The starting design was a 122-residue nanobody modelled against the bacterial endolytic peptidoglycan transglycosylase RlpA, which it met with all three CDRs and part of its framework. All structures and binding effects described here were computed rather than measured and, however plausible, remain predictions.

Target sequence: MQHIQKGLLLSLCLLLAACSSRYDESHGGSWRGYSETGYASYYADRYHGKKTASGERYRNNLNSAAHMELPFGSMVRVTNLANGKSVVVKVNDRGAFKNGRIIDLSKSAFSTIGNIREGIIKVKIEVL

Starting design: QVQLQESGGGLVQAGGSLRLSCAASGTTSSINMTGWYRQAPGKERELVASITSSGTIDYADSVKGRFTISRDNAKNTVYLQMNSLKPEDTAVYYCAVLLRGSSRPLSEDGYWGQGTQVTVSS

Predicted starting complex, target first:
């Protein structure tokens, strides 16, 4: 009971603090410095040319990403934690993620920092 | 499964205001994002404004400062307040939502309203 309450309070505080410290109601709020660790995957080829949630078209060969919360247009450094390679992507889409996945990368962005055959890689993301 | 009911479109003079409503029903707790999109004749559909479940808001540059998106969670309704309307705002406006667990892109896995016409006369 006690550790469940403490865990729930800590989780709630982290979520609220993260939202408050990251969110700016002026429509371009400062997410600069936000970082998150989790898993990345990439878009299937069939999505090439399809409209994203921002209205931009997804392109296999451009460095873009889907994220659940970051404003469209956010520039994000994605680092593969296994090999230290990085790529910068523009957030132009939304995704529903589960199982620890926090970002989906364009095929070119994923290929820059990992092997397509891996399917999923562990990453740190940092908003620039 | 989500159903969307759009309302609030119509004819208005330039400089006027309209408020669009998008009322959602069904499994609304799984909504990840709600967006307003518009399509003018001969143009591609474009994002106007969106709001995520956590409250992140995005606006198209062409509407910043004139349009405001807001959400009433008790009514499961997202609003688009459109002020200082211009003839170039004339379009069919669509509400769309993305659910948790949906694949990408929104055009394939999003739930869309039927659209509401907004006409701004000079």
């Amino acid at each position: 009971m006690q550790h469940i309450q403490k865990g729930l309070l800590l989780s709630l505080c982290l979520l609220l603090a993260a939202c408050s410290s990251r969110y700016d109601e002026s429509h371009g709020g400062s997410w600069r410095g936000y970082s998150e660790t989790g898993y990345a995957s990439y878009y299937a080829d069939r999505y090439h040319g399809k409209k994203t949630a921002s209205g931009e078209r997804y392109r296999n060969n451009l460095n873009s990403a889907a994220h659940m919360e970051l404003p469209f247009g956010s520039m994000v450094r994605v680092t593969n934690l296994a090999n230290g390679k990085s790529v910068v992507v523009k957030v132009n889409d939304r995704g529903a993620f589960k199982n620890g996945r926090i970002i989906d990368l364009s095929k070119s962005a994923f290929s820059t920092i990992g092997n397509i055959r891996e399917g999923i890689i562990k990453v740190k993301i940092e908003v620039l | 499964q989500v159903q969307l009911q759009e309302s609030g479109g119509g004819l208005v003079q330039a400089g006027g205001s309209l408020r669009l409503s998008c009322a959602a029903s069904g499994t609304t707790s799984s909504i990840n994002m709600t967006g307003w999109y518009r399509q003018a004749p001969g143009k591609e559909r474009e994002l106007v404004a969106s709001i995520t479940s956590s409250g992140t808001i995005d606006y198209a540059d062409s509407v910043k400062g004139r349009f405001t998106i807001s959400r009433d969670n008790a009514k499961n309704t997202v609003y688009l307040q459109m002020n200082s309307l211009k003839p170039e705002d004339t379009a069919v406006y669509y509400c769309a939502v993305l659910l948790r667990g949906s694949s990408r892109p929104l055009s394939e896995d999003g739930y869309w309203g039927q659209g509401t016409q907004v006409t701004v006369s000079s």

Numbering is sequential along each chain, not an antibody scheme. In the binder's framework, Tyr37 hydrogen-bonded to the backbone of target Ala53, and Glu44 formed salt bridges with target Lys51 and Arg57. CDR2 lay along the target loop from Glu69 to Phe72, while binder Met33, Thr52, Asp58 and Leu98 gathered around target Arg94. CDR3 reached target Tyr47, Lys50, Ala53 and Ala96.

Phenylalanine in place of Leu106, in CDR3, was predicted to be beneficial, and this variant became the incumbent. Both side chains rested on target Ala53, which the broader ring may have covered better. Binder Leu98 also gained contact with target Gly95, although binder Glu108 lost its salt bridge to target Lys50.

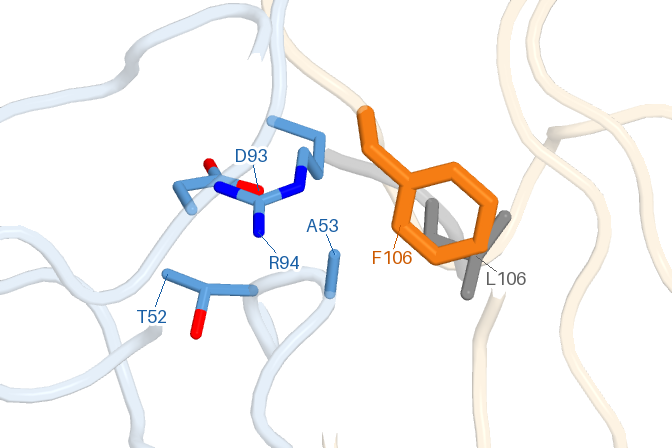
Phenylalanine (orange) in place of Leu106 (gray), with target Thr52, Ala53, Asp93 and Arg94 in blue. Each close-up shows one of several predicted models, with close polar atoms joined by dashes; the text counts only contacts that most of the models share.

Arginine in place of Ser102, in CDR3, was predicted to be neutral and was not kept. Serine had only grazed target Ala96, Phe97 and Arg101, and arginine merely brushed the first two, so the added charge apparently found no partner. Binder Met33 lost a contact with target Ala53.

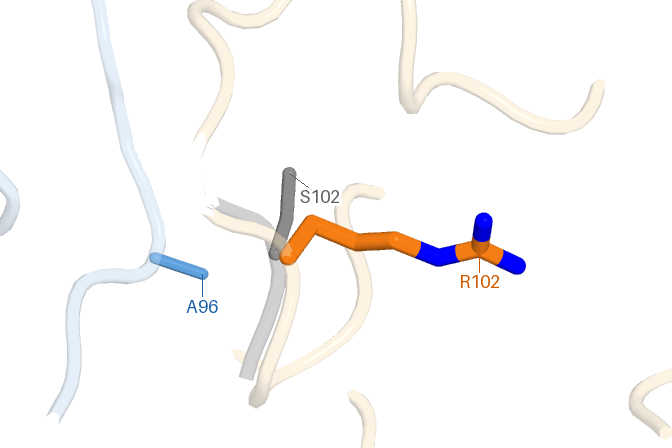
Arginine in place of Ser102, with target Ala96 and the old binder laid onto the new pose.

With glutamine in place of Glu108, in CDR3, the variant ranked level with the incumbent, which stayed. Neither residue held a lasting contact with the target, which probably explains why removing the charge mattered little. Binder Phe106 picked up packing against target Arg94, to no evident advantage.

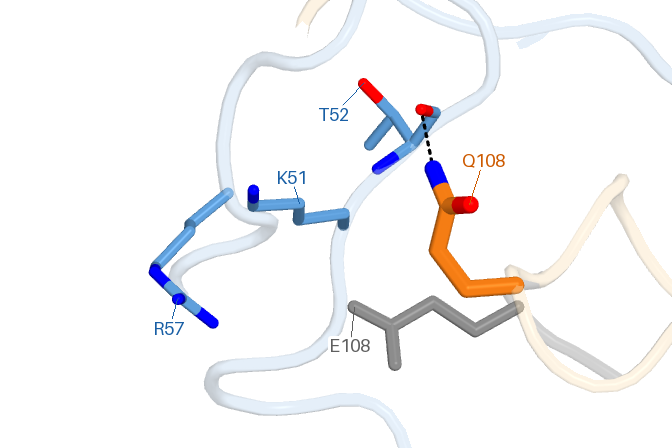
Glutamine in place of Glu108, with target Lys51, Thr52 and Arg57.

Leucine in place of Arg100, in CDR3, left the ranking about the same and was set aside. Arginine had skimmed target Ala96, and leucine made only glancing contact with it and target Met68, suggesting little hydrophobic surface to bury there. Binder Met33 again lost contact with target Ala53.

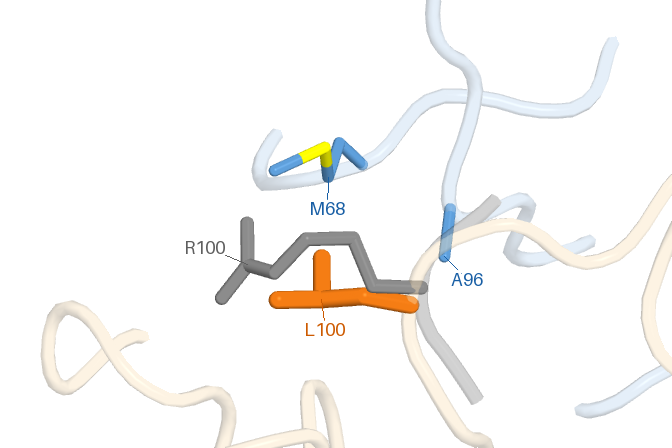
Leucine in place of Arg100, with target Met68 and Ala96.

A variant with glycine in place of Asp58, in CDR2, and arginine in place of Ser103, in CDR3, ranked lower. Aspartate had lain against target Pro71 and Phe72, hydrogen-bonded to the latter's backbone and paired with the charge of target Arg94. Glycine only brushed target residues 23 to 25, and binder Thr52 and Thr56 lost contacts too. Arginine, meanwhile, gave up serine's backbone hydrogen bond to target Arg101. Losing the aspartate seemed the likelier cause, but the swaps were not separated.

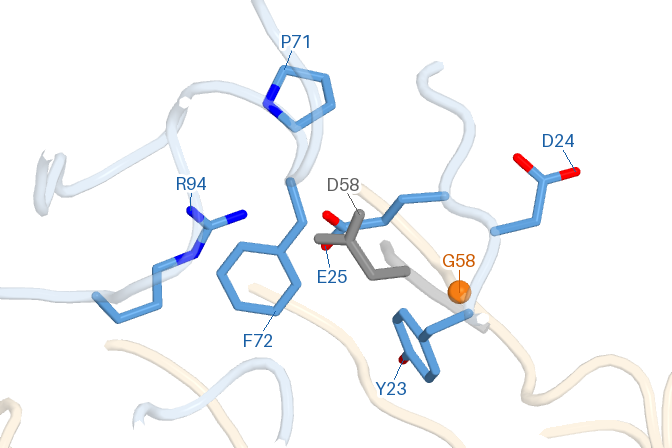
Glycine in place of Asp58, with target Tyr23, Asp24, Glu25, Pro71, Phe72 and Arg94.

Asparagine in place of Ser54, in CDR2, together with tyrosine in place of Phe106 was predicted to be strongly deleterious. In the incumbent, serine hydrogen-bonded to target Glu69 and phenylalanine sat on target Ala53. The variant could not be placed reliably, so neither the larger amide nor the added hydroxyl could be singled out.

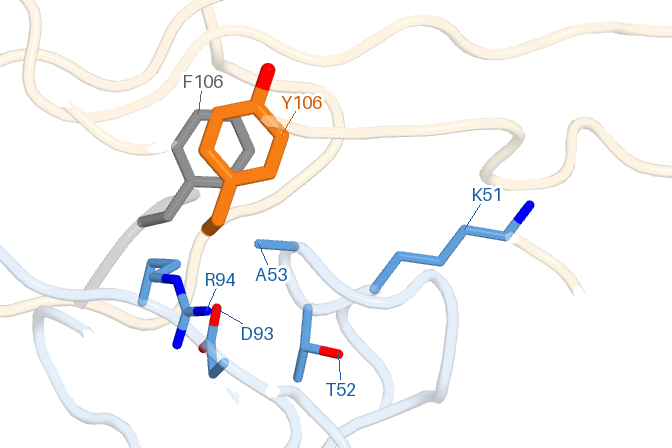
Tyrosine in place of Phe106, with target Lys51, Thr52, Ala53, Asp93 and Arg94.

Valine in place of Ser50 and isoleucine in place of Ser54, both in CDR2, with histidine in place of Leu99, in CDR3, ranked far lower. Binder Ser50 and Leu99 had made only faint contact with target Phe72 and Ala96, respectively. Isoleucine's side chain cannot reproduce serine's hydrogen bond to target Glu69, but without a trustworthy pose that explanation remained a guess.

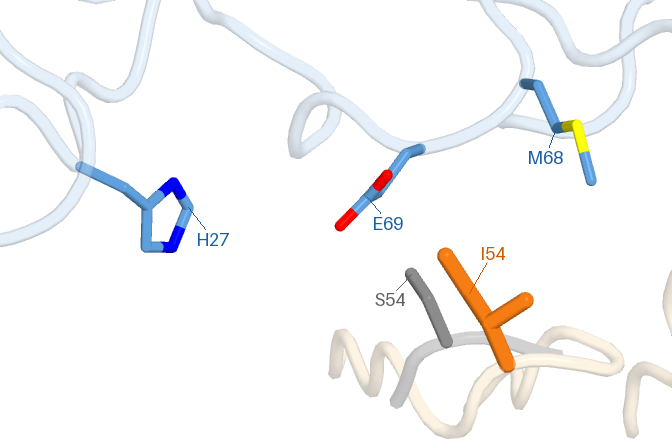
Isoleucine in place of binder Ser54, with target His27, Met68 and Glu69.

Serine in place of Gly55, combined with serine in place of Thr56, was predicted to be deleterious. Of these CDR2 residues, glycine had no stable target contact, whereas threonine hydrogen-bonded to the backbone of target Glu69 and lay against it and target Pro71. The variant's placement was uncertain, and the loss of either threonine's methyl group or glycine's backbone freedom might have been responsible.

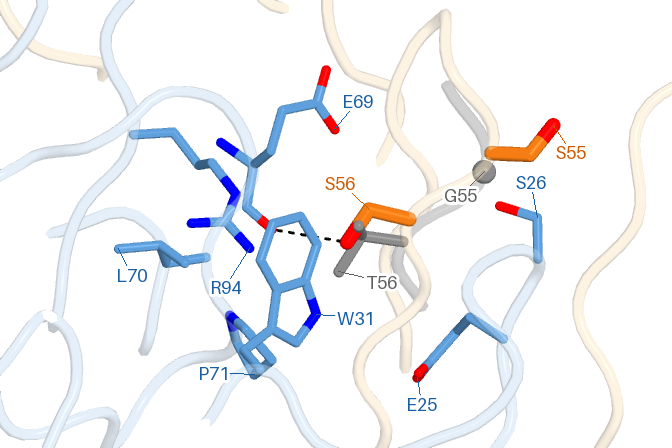
Serines in place of Gly55 and Thr56, with target residues including Trp31, Glu69, Pro71 and Arg94.

Phenylalanine in place of Met33, in CDR1, with glutamine in place of Arg104, in CDR3, ranked higher, and both swaps were carried forward. The ring kept methionine's contacts with target Ala53 and Arg94 and added target Phe72, while binder Thr52 gained packing against target Glu69. Glutamine removed a positive charge near target Arg46 and settled against target Tyr47. Fuller packing and reduced repulsion could each have contributed.

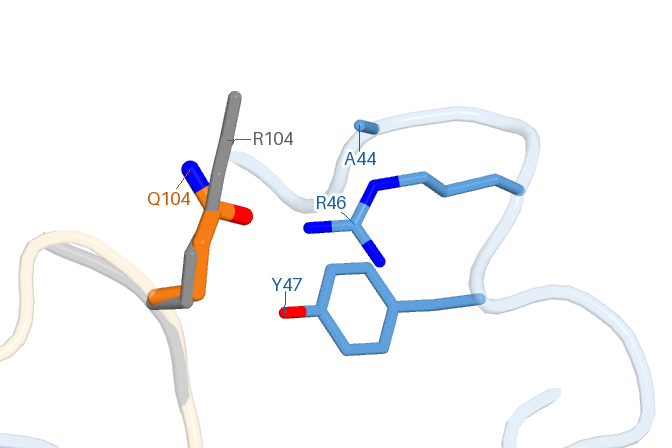
Glutamine in place of Arg104, with target Ala44, Arg46 and Tyr47.

On this background, glutamine in place of Glu108 was predicted to be beneficial and entered the incumbent. Glutamate had been lying against target Lys51, whereas glutamine lay against target Tyr47, which binder Gln104 ceased to pack against. The same swap had earlier been neutral, so its value appeared to depend on how the surrounding residues positioned CDR3.

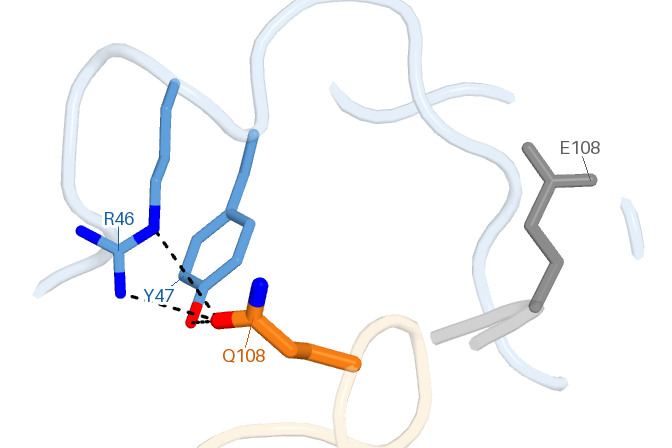
Glutamine in place of Glu108, with target Arg46 and Tyr47 and the old binder laid onto the new pose.

Threonine in place of Ser102 ranked lower. Both residues made a main-chain hydrogen bond with the backbone of target Ala96, but binder Gln108 lost its contact with target Tyr47. The branched side chain may have shifted the loop, though the local contacts did not explain the decline.

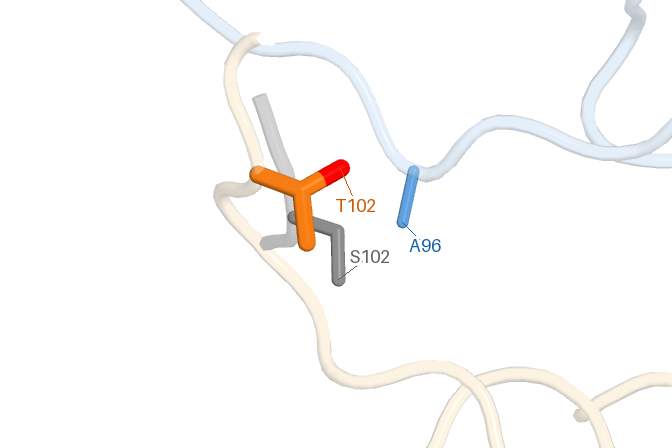
Threonine in place of Ser102, with target Ala96.

A variant combining glycine in place of Phe33, glutamate in place of Ser54 and arginine in place of Gln104 ranked far lower and yielded no dependable pose. Each swap was a plausible liability. Glycine removed the ring lying among target Ala53, Phe72 and Arg94, and glutamate put a like charge where serine had hydrogen-bonded to target Glu69. Arginine replaced a hydrogen-bond partner of target Tyr47 and may have restored the repulsion from target Arg46.

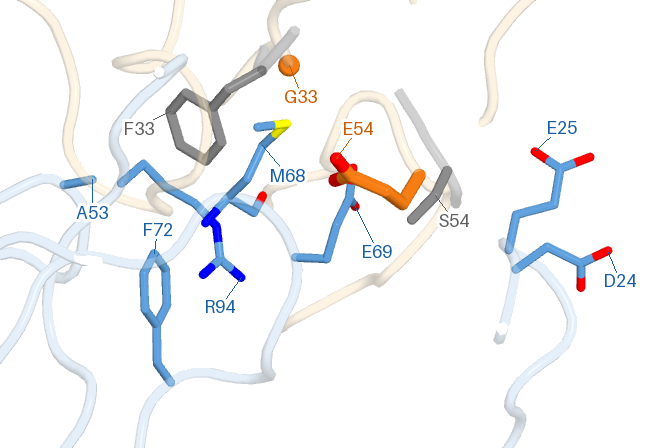
Glutamate in place of Ser54 and glycine in place of Phe33, laid onto the earlier design's pose, with target residues including Ala53, Glu69, Phe72 and Arg94.

For threonine in place of Pro105, in CDR3, the predicted effect was strongly deleterious. Proline had nestled against target Tyr43 and Tyr47; threonine kept the former but traded the latter for target Ala66 and Asp104. Backbone hydrogen bonding to target Ala96 moved from binder Gly101 and Ser102 to Ser103 and Gln104, and binder Asn32 lost contact with target Met68. Proline's rigid ring had probably helped hold the loop in register.

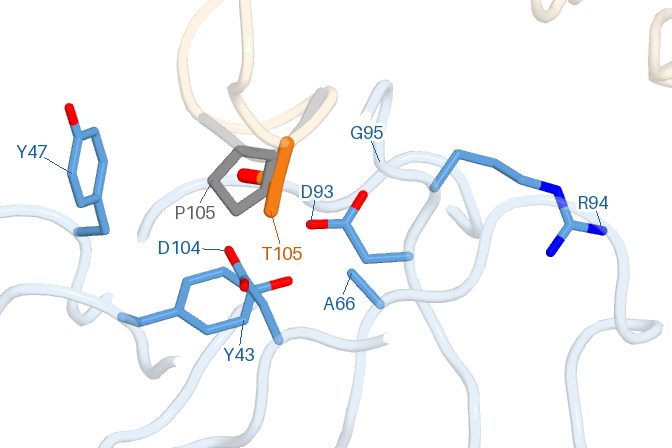
Threonine in place of Pro105, with target residues including Tyr43, Tyr47, Ala66 and Asp104.

Methionine in place of Phe33, made alone, ranked far lower. Methionine still met target Ala53 and Arg94 but not Phe72, and target Glu69 lost its packing with binder Thr52 and its hydrogen bond with binder Ser53. This reversal isolated the value of phenylalanine, which seemed both to fill the space beside target Phe72 and to help seat CDR2.

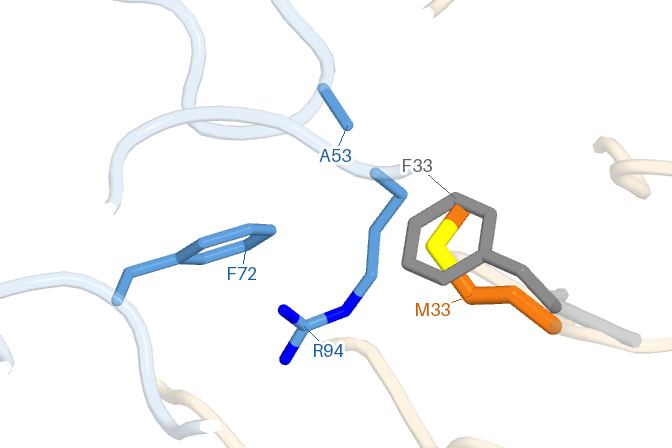
Methionine in place of Phe33, with target Ala53, Phe72 and Arg94.

Pairing methionine in place of Phe33 with valine in place of Thr56 was predicted to be strongly deleterious. Methionine retained only target Arg94. Valine kept threonine's packing and added target Trp31 but, lacking a hydroxyl, lost the hydrogen bond to the backbone of target Glu69. Binder Thr52 and Ser53 also shed contacts. Because methionine alone had already ranked far lower, valine's own effect was unresolved.

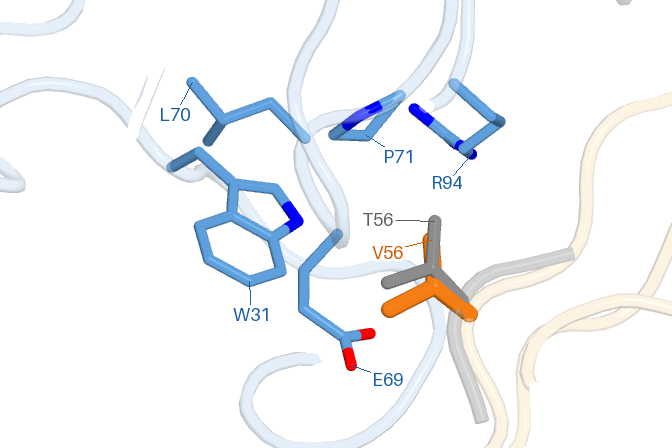
Valine in place of Thr56, with target Trp31, Glu69, Leu70, Pro71 and Arg94.

Glycine in place of Ser54, glycine in place of Ser103 and glutamate in place of Gln108 together ranked higher and gave a new incumbent. Binder Gly54 now hydrogen-bonded to target Glu69 through its backbone. Gly103 kept the bond to target Arg101 and gained a backbone bond to target Ala96, which binder Gly101 relinquished. Glutamate stayed against target Tyr47, adding a hydrogen bond to it and a salt bridge to target Arg46, and binder Tyr37 regained packing against target Ala53. Since glutamine had been preferred before, the glycines may have let the loops present glutamate better, but no single swap could be credited.

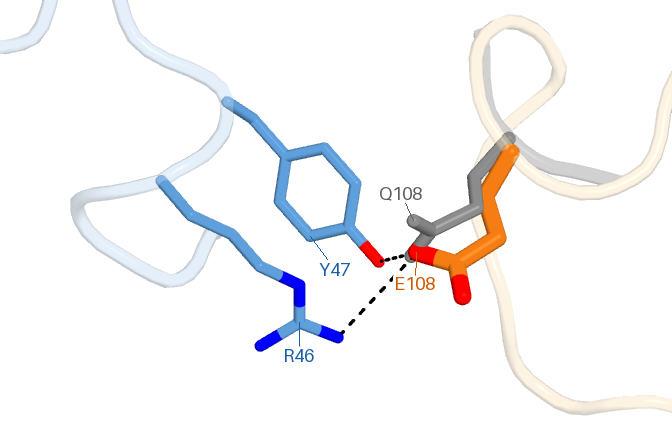
Glutamate in place of Gln108, with target Arg46 and Tyr47.

Methionine in place of Pro105 was predicted to be deleterious. It preserved contact with target Tyr43 and Tyr47 and extended to target Ala66 and Asp104. However, binder Gln104 lost its hydrogen bonds to target Arg46 and Tyr47, and binder Tyr37 its packing against target Ala53. As with threonine, wider reach apparently did not compensate for the loop shape that proline supported.

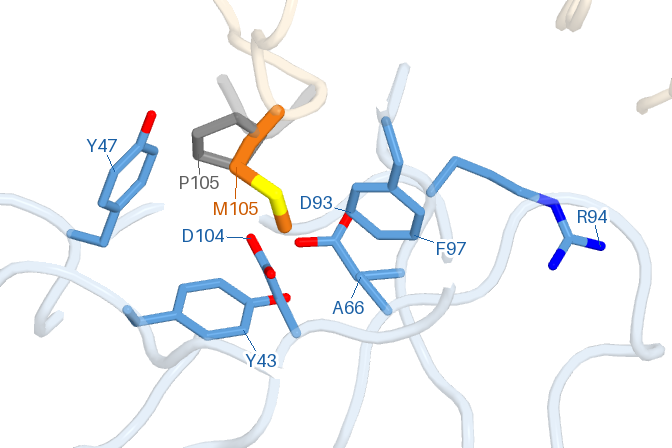
Methionine in place of Pro105, with target residues including Tyr43, Tyr47, Ala66 and Asp104.

With glutamate in place of Ser102, the variant ranked lower. The backbone hydrogen bond to target Ala96 dwindled to a glancing contact, binder Glu108 lost its salt bridge to target Arg46 and hydrogen bond to target Tyr47, and binder Asp58 left target Pro71. New packing between binder Phe106 and target Thr52 did not offset what looked like a wider disturbance of CDR3.

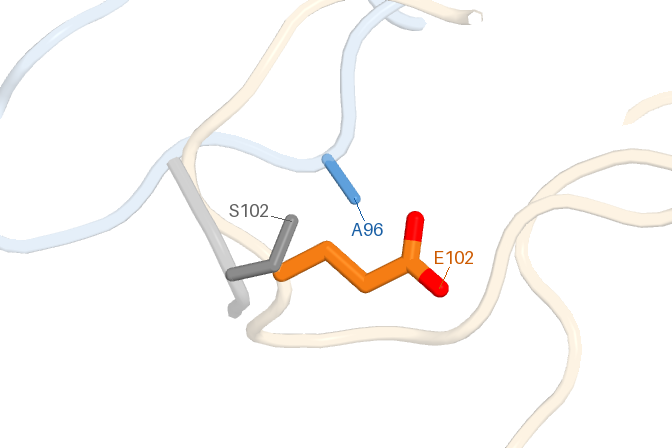
Glutamate in place of Ser102, with target Ala96.

The best design overall was the variant that introduced Gly54 and Gly103, and it ranked far higher than the starting design. It also carried Phe33, Gln104 and Phe106, with position 108 back at its original glutamate, and its interface was predicted with confidence.

Final design: QVQLQESGGGLVQAGGSLRLSCAASGTTSSINFTGWYRQAPGKERELVASITSGGTIDYADSVKGRFTISRDNAKNTVYLQMNSLKPEDTAVYYCAVLLRGSGQPFSEDGYWGQGTQVTVSS

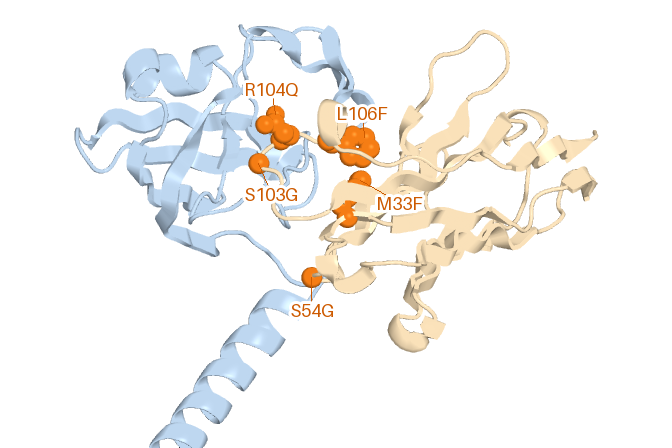
The whole final complex, with the target in pale blue, the binder in pale orange and the side chains that differ from the start as orange spheres.

Overall, the predictions favored a binder that placed aromatic rings around target Ala53: phenylalanine at position 106 and at position 33, where it also reached target Phe72 and Arg94. Single swaps supported both. The retained framework residues Tyr37, Glu44, Arg45 and Leu47 held the target region around Lys51 and Ala53, although they were never varied. In CDR2, the favored pattern was small residues at positions 52 to 54 and threonine at 56, all hydrogen-bonding to target Glu69, with Asp58 facing target Arg94; the swaps tested there all came in combinations.

In CDR3, the predictions favored proline at 105 against the target's tyrosines, serine at 102 and glycine at 103 along the backbone of target Ala96, and uncharged glutamine at 104 beside target Arg46. The choice at 108 depended on its surroundings, with glutamate appearing in the best design, where it reached target Arg46. They disfavored shrinking Phe33, replacing Pro105, or enlarging Ser102 once its backbone was engaged. With less certainty, they also argued against larger side chains at 54, arginine at 104, and removing Thr56 or Asp58.